Biochemist: The target is an ABC transporter substrate-binding protein from Nitrospiraceae: MVVVKSTIDEVIRLVTDEQLKSPEQLSHRRQLLEEAIGKHFDFEEMAKRSLAAHWKGRKRADHEKFVNLFQSLLSKTYAGKIENYSGETVNYLKERLKDGYAEVQTTIVSPKTEITLDYRLLVKDDNWQVYDVVVDGVSLVKNYRVQFDRIIRDSSYEELVKTLREKSEEITAP

The starting binder is a nanobody, numbered sequentially along its chain: QVQLQESGGGLVQPGGSLRLSCAASGISLFTYPTGWYRQAPGKERELVAYIYQSGGTEYAESVEGRFTISRDNVKNTLYLQMNSLKPEDTAMYYCRDAFTNSWGQGTQVTVSS

The predicted pose of the binder on its target:
């Protein structure tokens, strides 16, 4: 819970900082947001799980490039929503731990909406990092895995990479 | 607002060299993967060279070994060094901001004897 709460608190601090709200500061704020989130999110693990069986047997350089593209996809999909924070309340409901895994259940609440966000974490070398987010019951990793598998089966891994580089808006989010 | 400005194109003889520049304002150009694309008359726009936020690079097969993509984070500028130019490299060259999917205005490269 500490890792998730500290990340969310830092994100809220950045998006509510009046010195970062000017048009000239938007790129800098985005960079700071990426750094804050990246401290505790294991994008390599998320990407690996999203490619599933298609991850095995590829070169390290290919994995690094895919992780970069996957991180870019997530940022393009969610950064605007994060930056549109308007005072919503984040509730931390419960935490479960078992065998080096954790799940932290939260809600984000405004007068008109409530969204459930469940964070799934694993520990590597005493560092807890998020490897999946479940948005209103839909796993990000599973959502992307289904789509990535379909593209690879219907075309190729190289076509998936081209899609992520050039047509990432065709990949849908939960 | 995001603005991309390509420069460095021109007319050059086969075997010659050019260095393209893409200066960006309104965004950090290197937060996301980005690259150079080109479009010859009557053809689709194609990727020429790509650079990832980690610094890894990729090149189209037709330009590998002749072109080098690089960046200057301080100047927020993307470069394409083009050596051993061929008539087939004649095209309008564009940089792209992957964050907004914006294109620059392009800079013309013409390779002819």
């Amino acid at each position: 819970m500490v890792v998730v709460k500290s990340t969310i608190d830092e994100v809220i601090r950045l998006v509510t900082d009046e010195q970062l709200k000017s048009p000239e500061q938007l790129s800098h704020r985005r960079q700071l947001l990426e750094e804050a989130i990246g401290k505790h999110f294991d994008f390599e693990e998320m990407a690996k799980r999203s490619l599933a069986a298609h991850w095995k047997g590829r070169k390290r350089a290919d994995h690094e490039k895919f992780v970069n593209l996957f991180q870019s996809l997530l940022s393009k999909t969610y950064a605007g929503k994060i930056e549109n924070y308007s005072g919503e309340t984040v509730n931390y409901l419960k935490e479960r731990l078992k065998d080096g895994y954790a799940e932290v259940q939260t809600t984000i609440v405004s007068p008109k909406t409530e969204i459930t966000l469940d964070y799934r974490l694993l520990v590597k070398d005493d560092n807890w990092q998020v490897y999946d987010v479940v948005v209103d019951g839909v796993s990000l990793v599973k959502n992307y895995r289904v789509q990535f598998d379909r593209i690879i089966r219907d075309s190729s891994y190289e076509e998936l990479v081209k899609t992520l580089r050039e047509k990432s808006e065709e990949i849908t989010a939960p | 607002q995001v603005q991309l400005q390509e420069s460095g194109g021109g007319l050059v003889q086969p075997g010659g060299s050019l260095r393209l520049s893409c200066a960006a304002s309104g965004i950090s150009l290197f937060t996301y993967p980005t690259g150079w694309y080109r479009q010859a008359p009557g053809k689709e726009r194609e990727l020429v060279a790509y650079i990832y936020q980690s610094g890894g690079t990729e090149y189209a097969e037709s330009v590998e070994g002749r072109f080098t993509i690089s960046r200057d984070n301080v100047k927020n500028t993307l470069y394409l060094q083009m050596n051993s130019l061929k008539p087939e490299d004649t095209a309008m060259y564009y940089c792209r901001d992957a964050f907004t999917n914006s294109w620059g205005q392009g800079t013309q490269v013409t390779v002819s004897s």

Structural biologist: The structures and the changes in binding are all computed predictions, and none has been checked by experiment.

Biochemist: What happens with P33→L in the binder's CDR1?

Structural biologist: P33 rests against the target's helical residues L69 and S72. The variant is predicted to bind worse, so the starting design remains the parent, the design each swap is made on. No reliable pose emerges with leucine. Proline's compact ring may fit this spot better, or help hold the loop in shape.

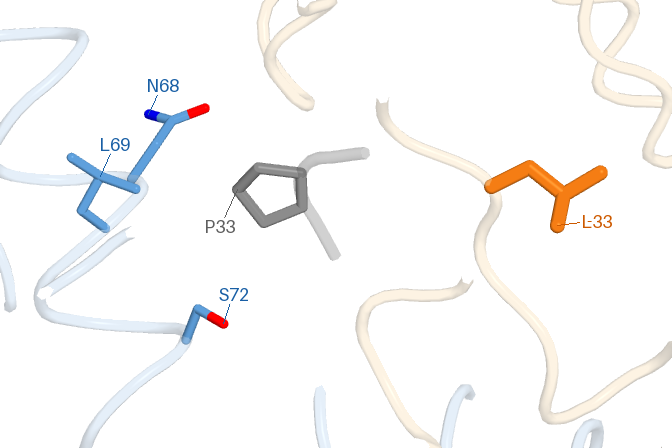
P33→L laid onto the parent's pose, with the old side chain in gray, the new one in orange, and target residues N68, L69 and S72 in blue. The close-ups each come from a single predicted structure, whose polar contacts are dashed; the description keeps to bonds found in a majority of the models.

Biochemist: And A98→Q, in CDR3?

Structural biologist: A98 hydrogen-bonds through its backbone to the target's K76. This variant is predicted to bind better and becomes the parent. Glutamine keeps that bond, and also lies against and hydrogen-bonds to the target's E169. Next door, the binder's F99 gains a backbone-to-backbone bond with the target's A173. The longer polar side chain probably helps by reaching surface that alanine cannot.

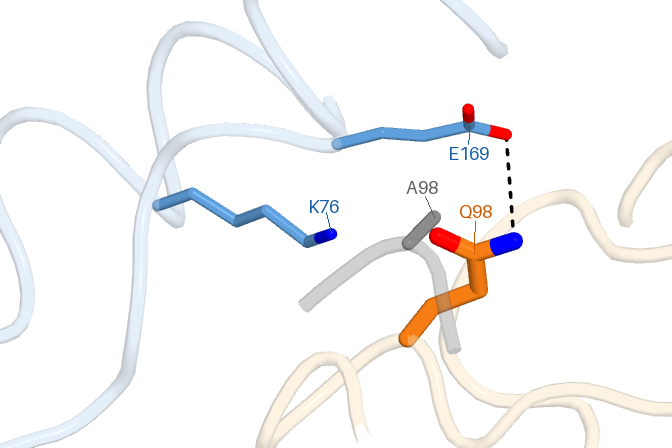
A98→Q, with target residues K76 and E169.

Biochemist: What about T31→K together with Y50→S?

Structural biologist: T31, in CDR1, only grazes the target's Q31 and E34, while Y50, in CDR2, lies against the target's R165. The pair is predicted to bind far worse and is dropped. The variant has no dependable pose. Losing an aromatic ring against arginine is a plausible cost, but the effects of the two swaps cannot be separated.

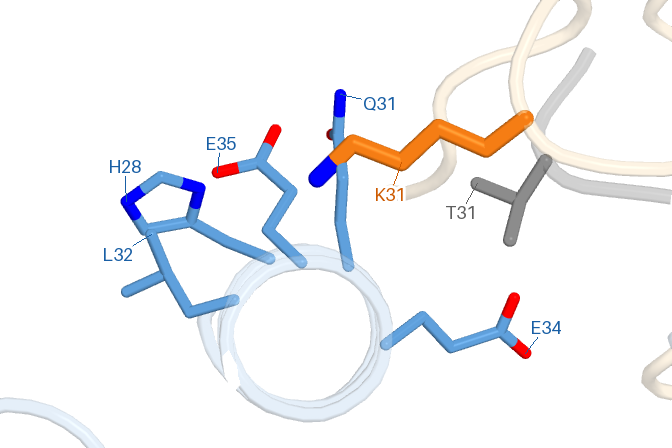
T31→K laid onto the parent's pose, near target residues Q31, E34 and E35.

Biochemist: How does S28→I fare?

Structural biologist: In the parent, this CDR1 serine just brushes the target's S27 and Q31. With isoleucine, the design is predicted to bind far worse, so serine stays. The binder cannot be placed with confidence, and such slight original contacts do not explain so large a loss.

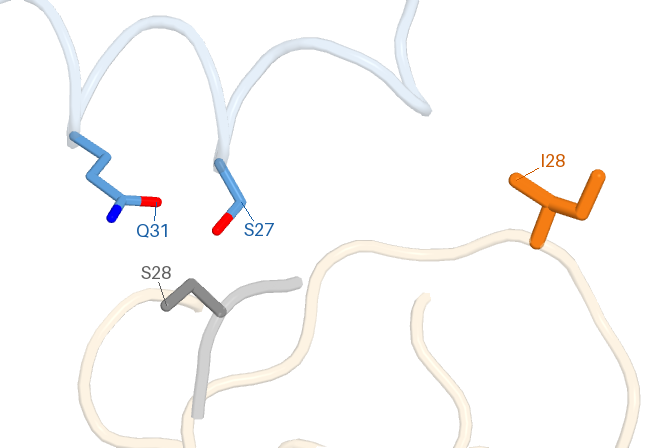
S28→I laid onto the parent's pose, beside target residues S27 and Q31.

Biochemist: What does F99→P do in CDR3?

Structural biologist: F99 sits against the target's L26, S27, R30 and A173, and has that backbone bond to A173. The proline variant is predicted to bind worse and is set aside. Its pose is uncertain. Proline removes a large side chain, restricts the backbone and has no amide hydrogen to donate, any of which could matter here.

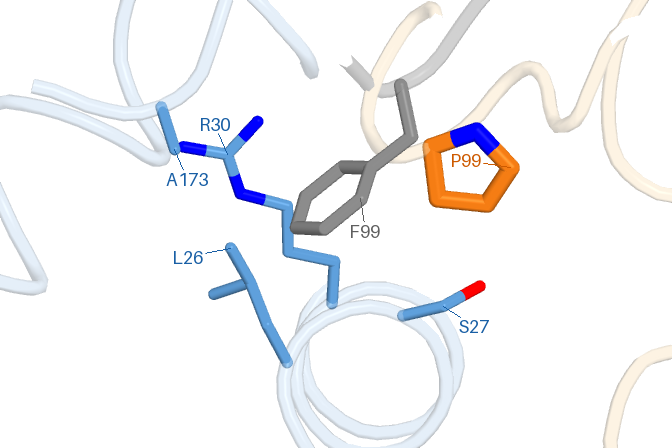
F99→P, with target residues L26, S27, R30 and A173.

Biochemist: And S54→D, in CDR2?

Structural biologist: S54 hydrogen-bonds to the target's N68 through both its backbone and its side chain. The variant is predicted to bind far worse, leaving the parent unchanged. There is no trustworthy pose to inspect, but aspartate lacks serine's hydroxyl donor and would bring a negative charge near the target's E64. Either could disturb this polar patch.

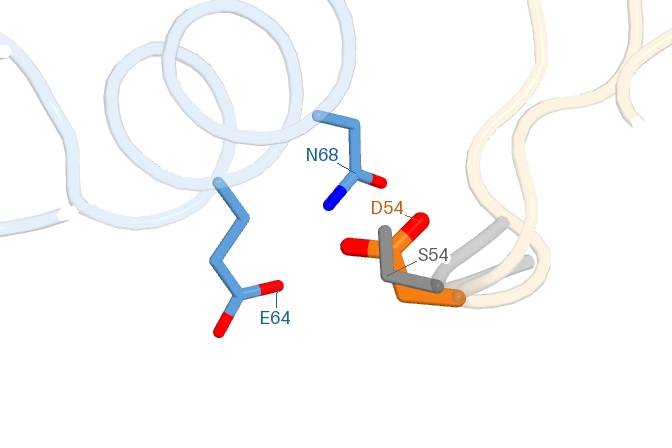
S54→D laid onto the parent's pose, with target residues E64 and N68.

Biochemist: What comes of Y32→L?

Structural biologist: Y32, in CDR1, hydrogen-bonds to the target's R30, E34 and S75, and nestles against E34, S72 and K76. Predicted binding is far worse with leucine, so tyrosine is kept. No clear pose emerges. Leucine's side chain cannot form hydrogen bonds, which suggests that hydrophobic bulk alone is a poor substitute for a ring with a polar tip.

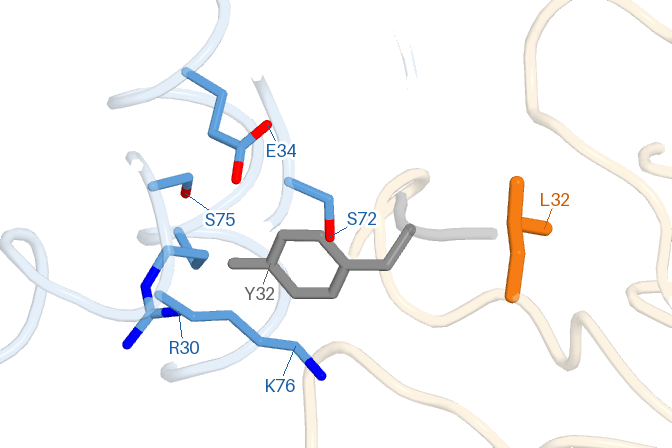
Y32→L laid onto the parent's pose, among target residues R30, E34, S72, S75 and K76.

Biochemist: How about Y50→W?

Structural biologist: Y50 leans on the target's R165. This variant is predicted to bind worse and is not kept. Tryptophan still meets R165 and also reaches the target's L69, and the binder's Y32, Y37 and L47 pick up contacts. However, Y37 loses its hydrogen bond to the target's E169, and the binder's Q53 loses its packing on the target's N68 and its bond to that residue's backbone. The larger ring may shift the interface at a cost the new contacts do not repay.

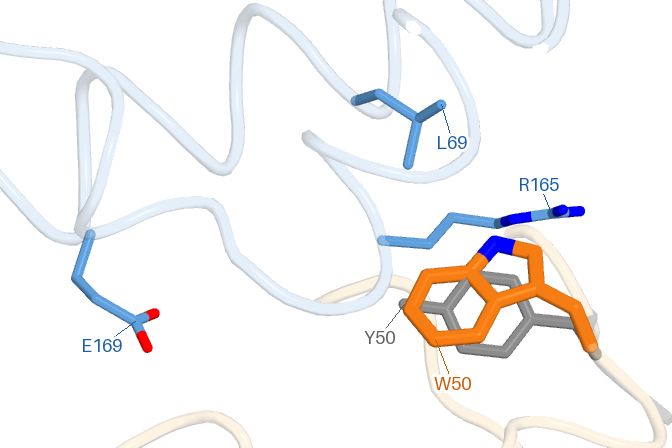
Y50→W, with target residues L69, R165 and E169.

Biochemist: What about T31→R on its own?

Structural biologist: T31 has only glancing contact with the target's Q31 and E34. With arginine, the design is predicted to bind better, and it becomes the parent. R31 lies along the target's Q31 and forms salt bridges with E34 and E35, although the binder's Y32 loses its bond to the target's S75. A long, positive side chain seems to suit this acidic patch. That hints that Y50→S drove the earlier double swap's loss, though lysine at 31 is untested alone.

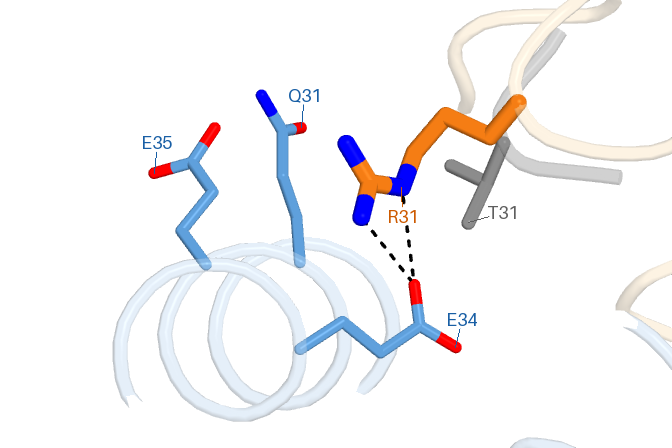
T31→R, with target residues Q31, E34 and E35.

Biochemist: And Q53→T, in CDR2?

Structural biologist: Q53 rests on the target's N68 and hydrogen-bonds to both N68 and S72. The variant is predicted to bind worse, so glutamine stays. Threonine still touches and bonds to N68, but the bond to S72 is gone, and the binder's S54 loses its bonds to N68. Packing on S72 also passes from the binder's Y32 to P33. The short, branched side chain probably cannot span both target residues while keeping its neighbor in position.

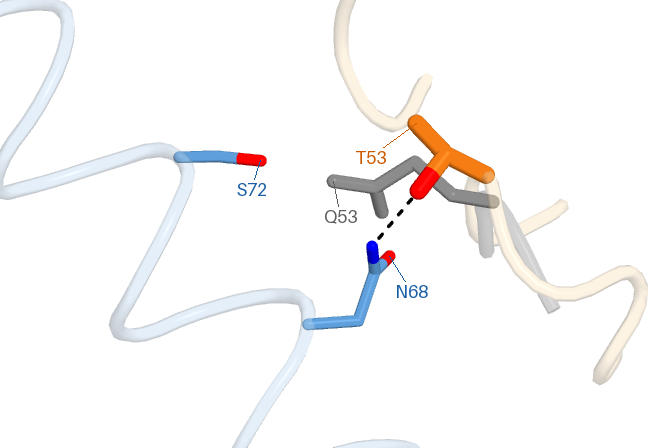
Q53→T, with target residues N68 and S72.

Biochemist: What happens with E58→D?

Structural biologist: E58, in CDR2, lies against the target's K65 and forms a salt bridge with R165. The aspartate variant is predicted to bind better and takes over as parent. D58 makes its salt bridge with K65 instead. Since the charge is unchanged, the gain likely comes from where the shorter side chain holds it.

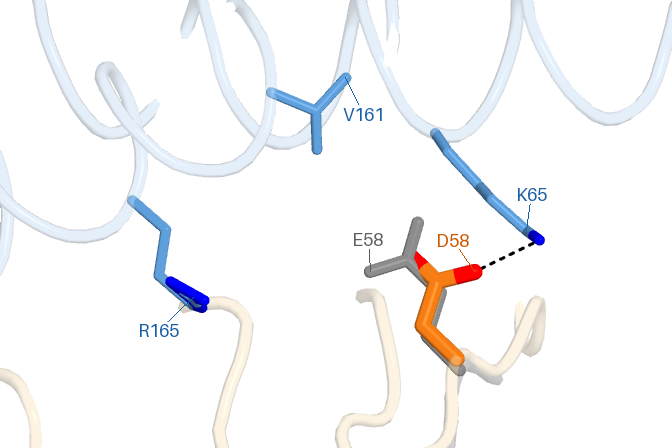
E58→D, with target residues K65, V161 and R165.

Biochemist: What about combining Q98→A and F99→M?

Structural biologist: Q98 engages the target's E169 with its side chain and K76 with its backbone, while F99 touches the target's L26, S27 and R30. Together the swaps are predicted to make binding worse, and the parent stands. A98 keeps only the K76 bond, and M99 settles against the target's R30 and S75. The binder's Y37 and R96 lose bonds to E169, and its Q53 loses the bond to the target's S72, though D58 gains a salt bridge to the target's R165. The earlier single swap at 98 makes the missing glutamine the likelier cause.

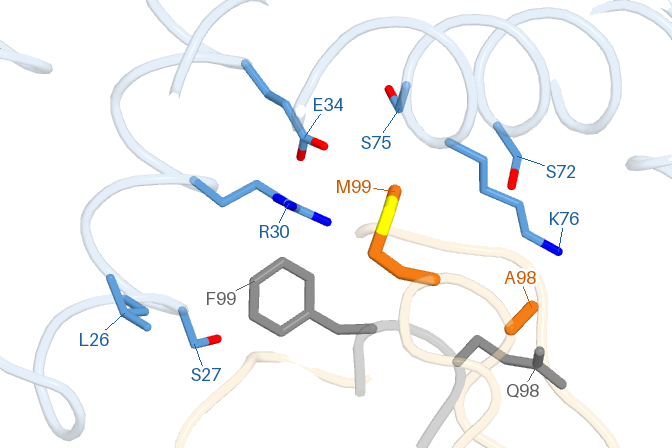
Q98→A and F99→M, with target residues including L26, S27, R30, S75 and K76.

Biochemist: And F99→M paired with T100→S?

Structural biologist: F99 again starts against the target's L26, S27 and R30, and its CDR3 neighbor T100 skims the target's A173. This pair is predicted to bind better, and both swaps enter the parent. M99 lies against the target's S75 and K76, with S100 just brushing K76. Elsewhere, the binder's Y52 gains a hydrogen bond to the target's R165, and its Y37 and D58 gain packing on the target's E166 and K65, respectively. The binder's Y37 and R96 lose their bonds to E169, and Y32 comes away from the target's S72. CDR3 may be settling into a better fit, but neither swap can take the credit alone.

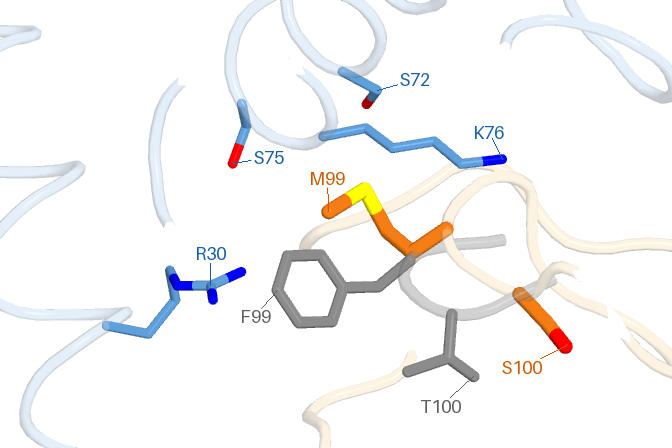
F99→M and T100→S, with the old binder laid onto the new pose beside target residues R30, S72, S75 and K76.

Biochemist: What does R31→D do?

Structural biologist: In this parent, R31 rests on the target's Q31 and forms a salt bridge with E34. The variant is predicted to bind far worse, so arginine stays. The binder adopts a different pose, in which D31 has no consistent contact with the target. Repulsion from the target's E34 and E35 is a likely reason, and fits the gain with arginine.

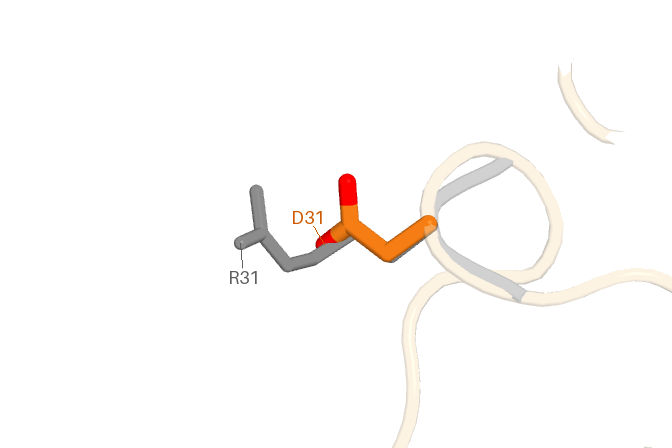
R31→D, with the old binder laid onto the new pose.

Biochemist: How does S28→I fare on the current parent?

Structural biologist: Here S28 makes no lasting contact with the target. The variant is predicted to bind about as well as the parent, and is not carried forward. Isoleucine only grazes the target's S27 and Q31. The same swap is very costly on the earlier parent, so its effect seems to depend on the rest of the interface, perhaps on how well CDR1 is anchored.

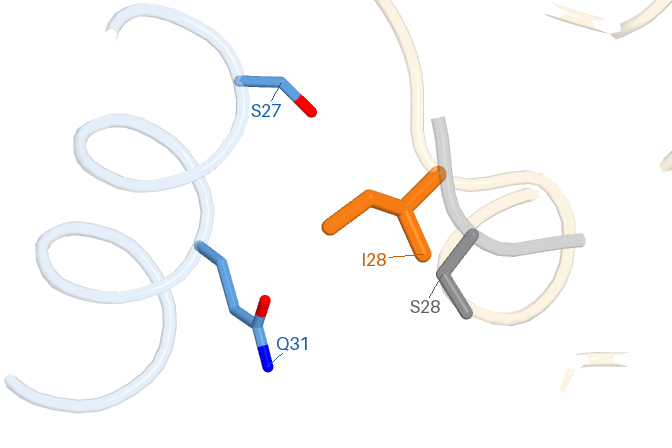
S28→I, with target residues S27 and Q31.

Biochemist: Which design ranks best overall?

Structural biologist: The one carrying T31→R, E58→D, A98→Q, F99→M and T100→S. It is predicted to bind far better than the start, with a confidently modeled interface: QVQLQESGGGLVQPGGSLRLSCAASGISLFRYPTGWYRQAPGKERELVAYIYQSGGTDYAESVEGRFTISRDNVKNTLYLQMNSLKPEDTAMYYCRDQMSNSWGQGTQVTVSS

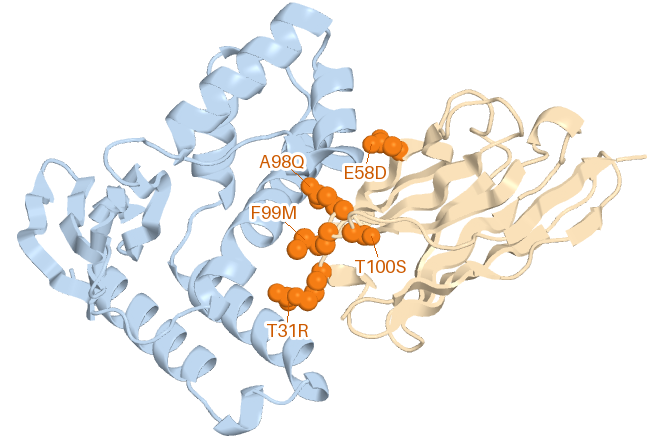
The whole final complex, with the target in pale blue, the binder in pale orange, and the side chains that differ from the start as orange spheres.

Biochemist: So what does this target want from a binder?

Structural biologist: The predictions favor matching the charges on its helices: arginine at binder position 31 facing the target's E34, and a short acid at 58, which in the best design bridges to both K65 and R165. They favor glutamine at 98, which in that design touches the target's L69 and L164 and bonds to their backbones, while retaining its K76 bond. Alongside it, methionine at 99 and serine at 100 are favored as a pair.

They also favor keeping the binder's Y32 for hydrogen bonding to the target's E34, a compact P33 against L69 and S72, Y50 against R165, and the neutral, polar Q53 and S54 around N68. The binder's Y52 and framework residues Y37 and L47 contribute contacts too, though no variant probes them.

They argue against aspartate at 31 or 54, leucine at 32 or 33, threonine at 53, proline at 99 and a larger ring at 50. Isoleucine at 28 is at best neutral.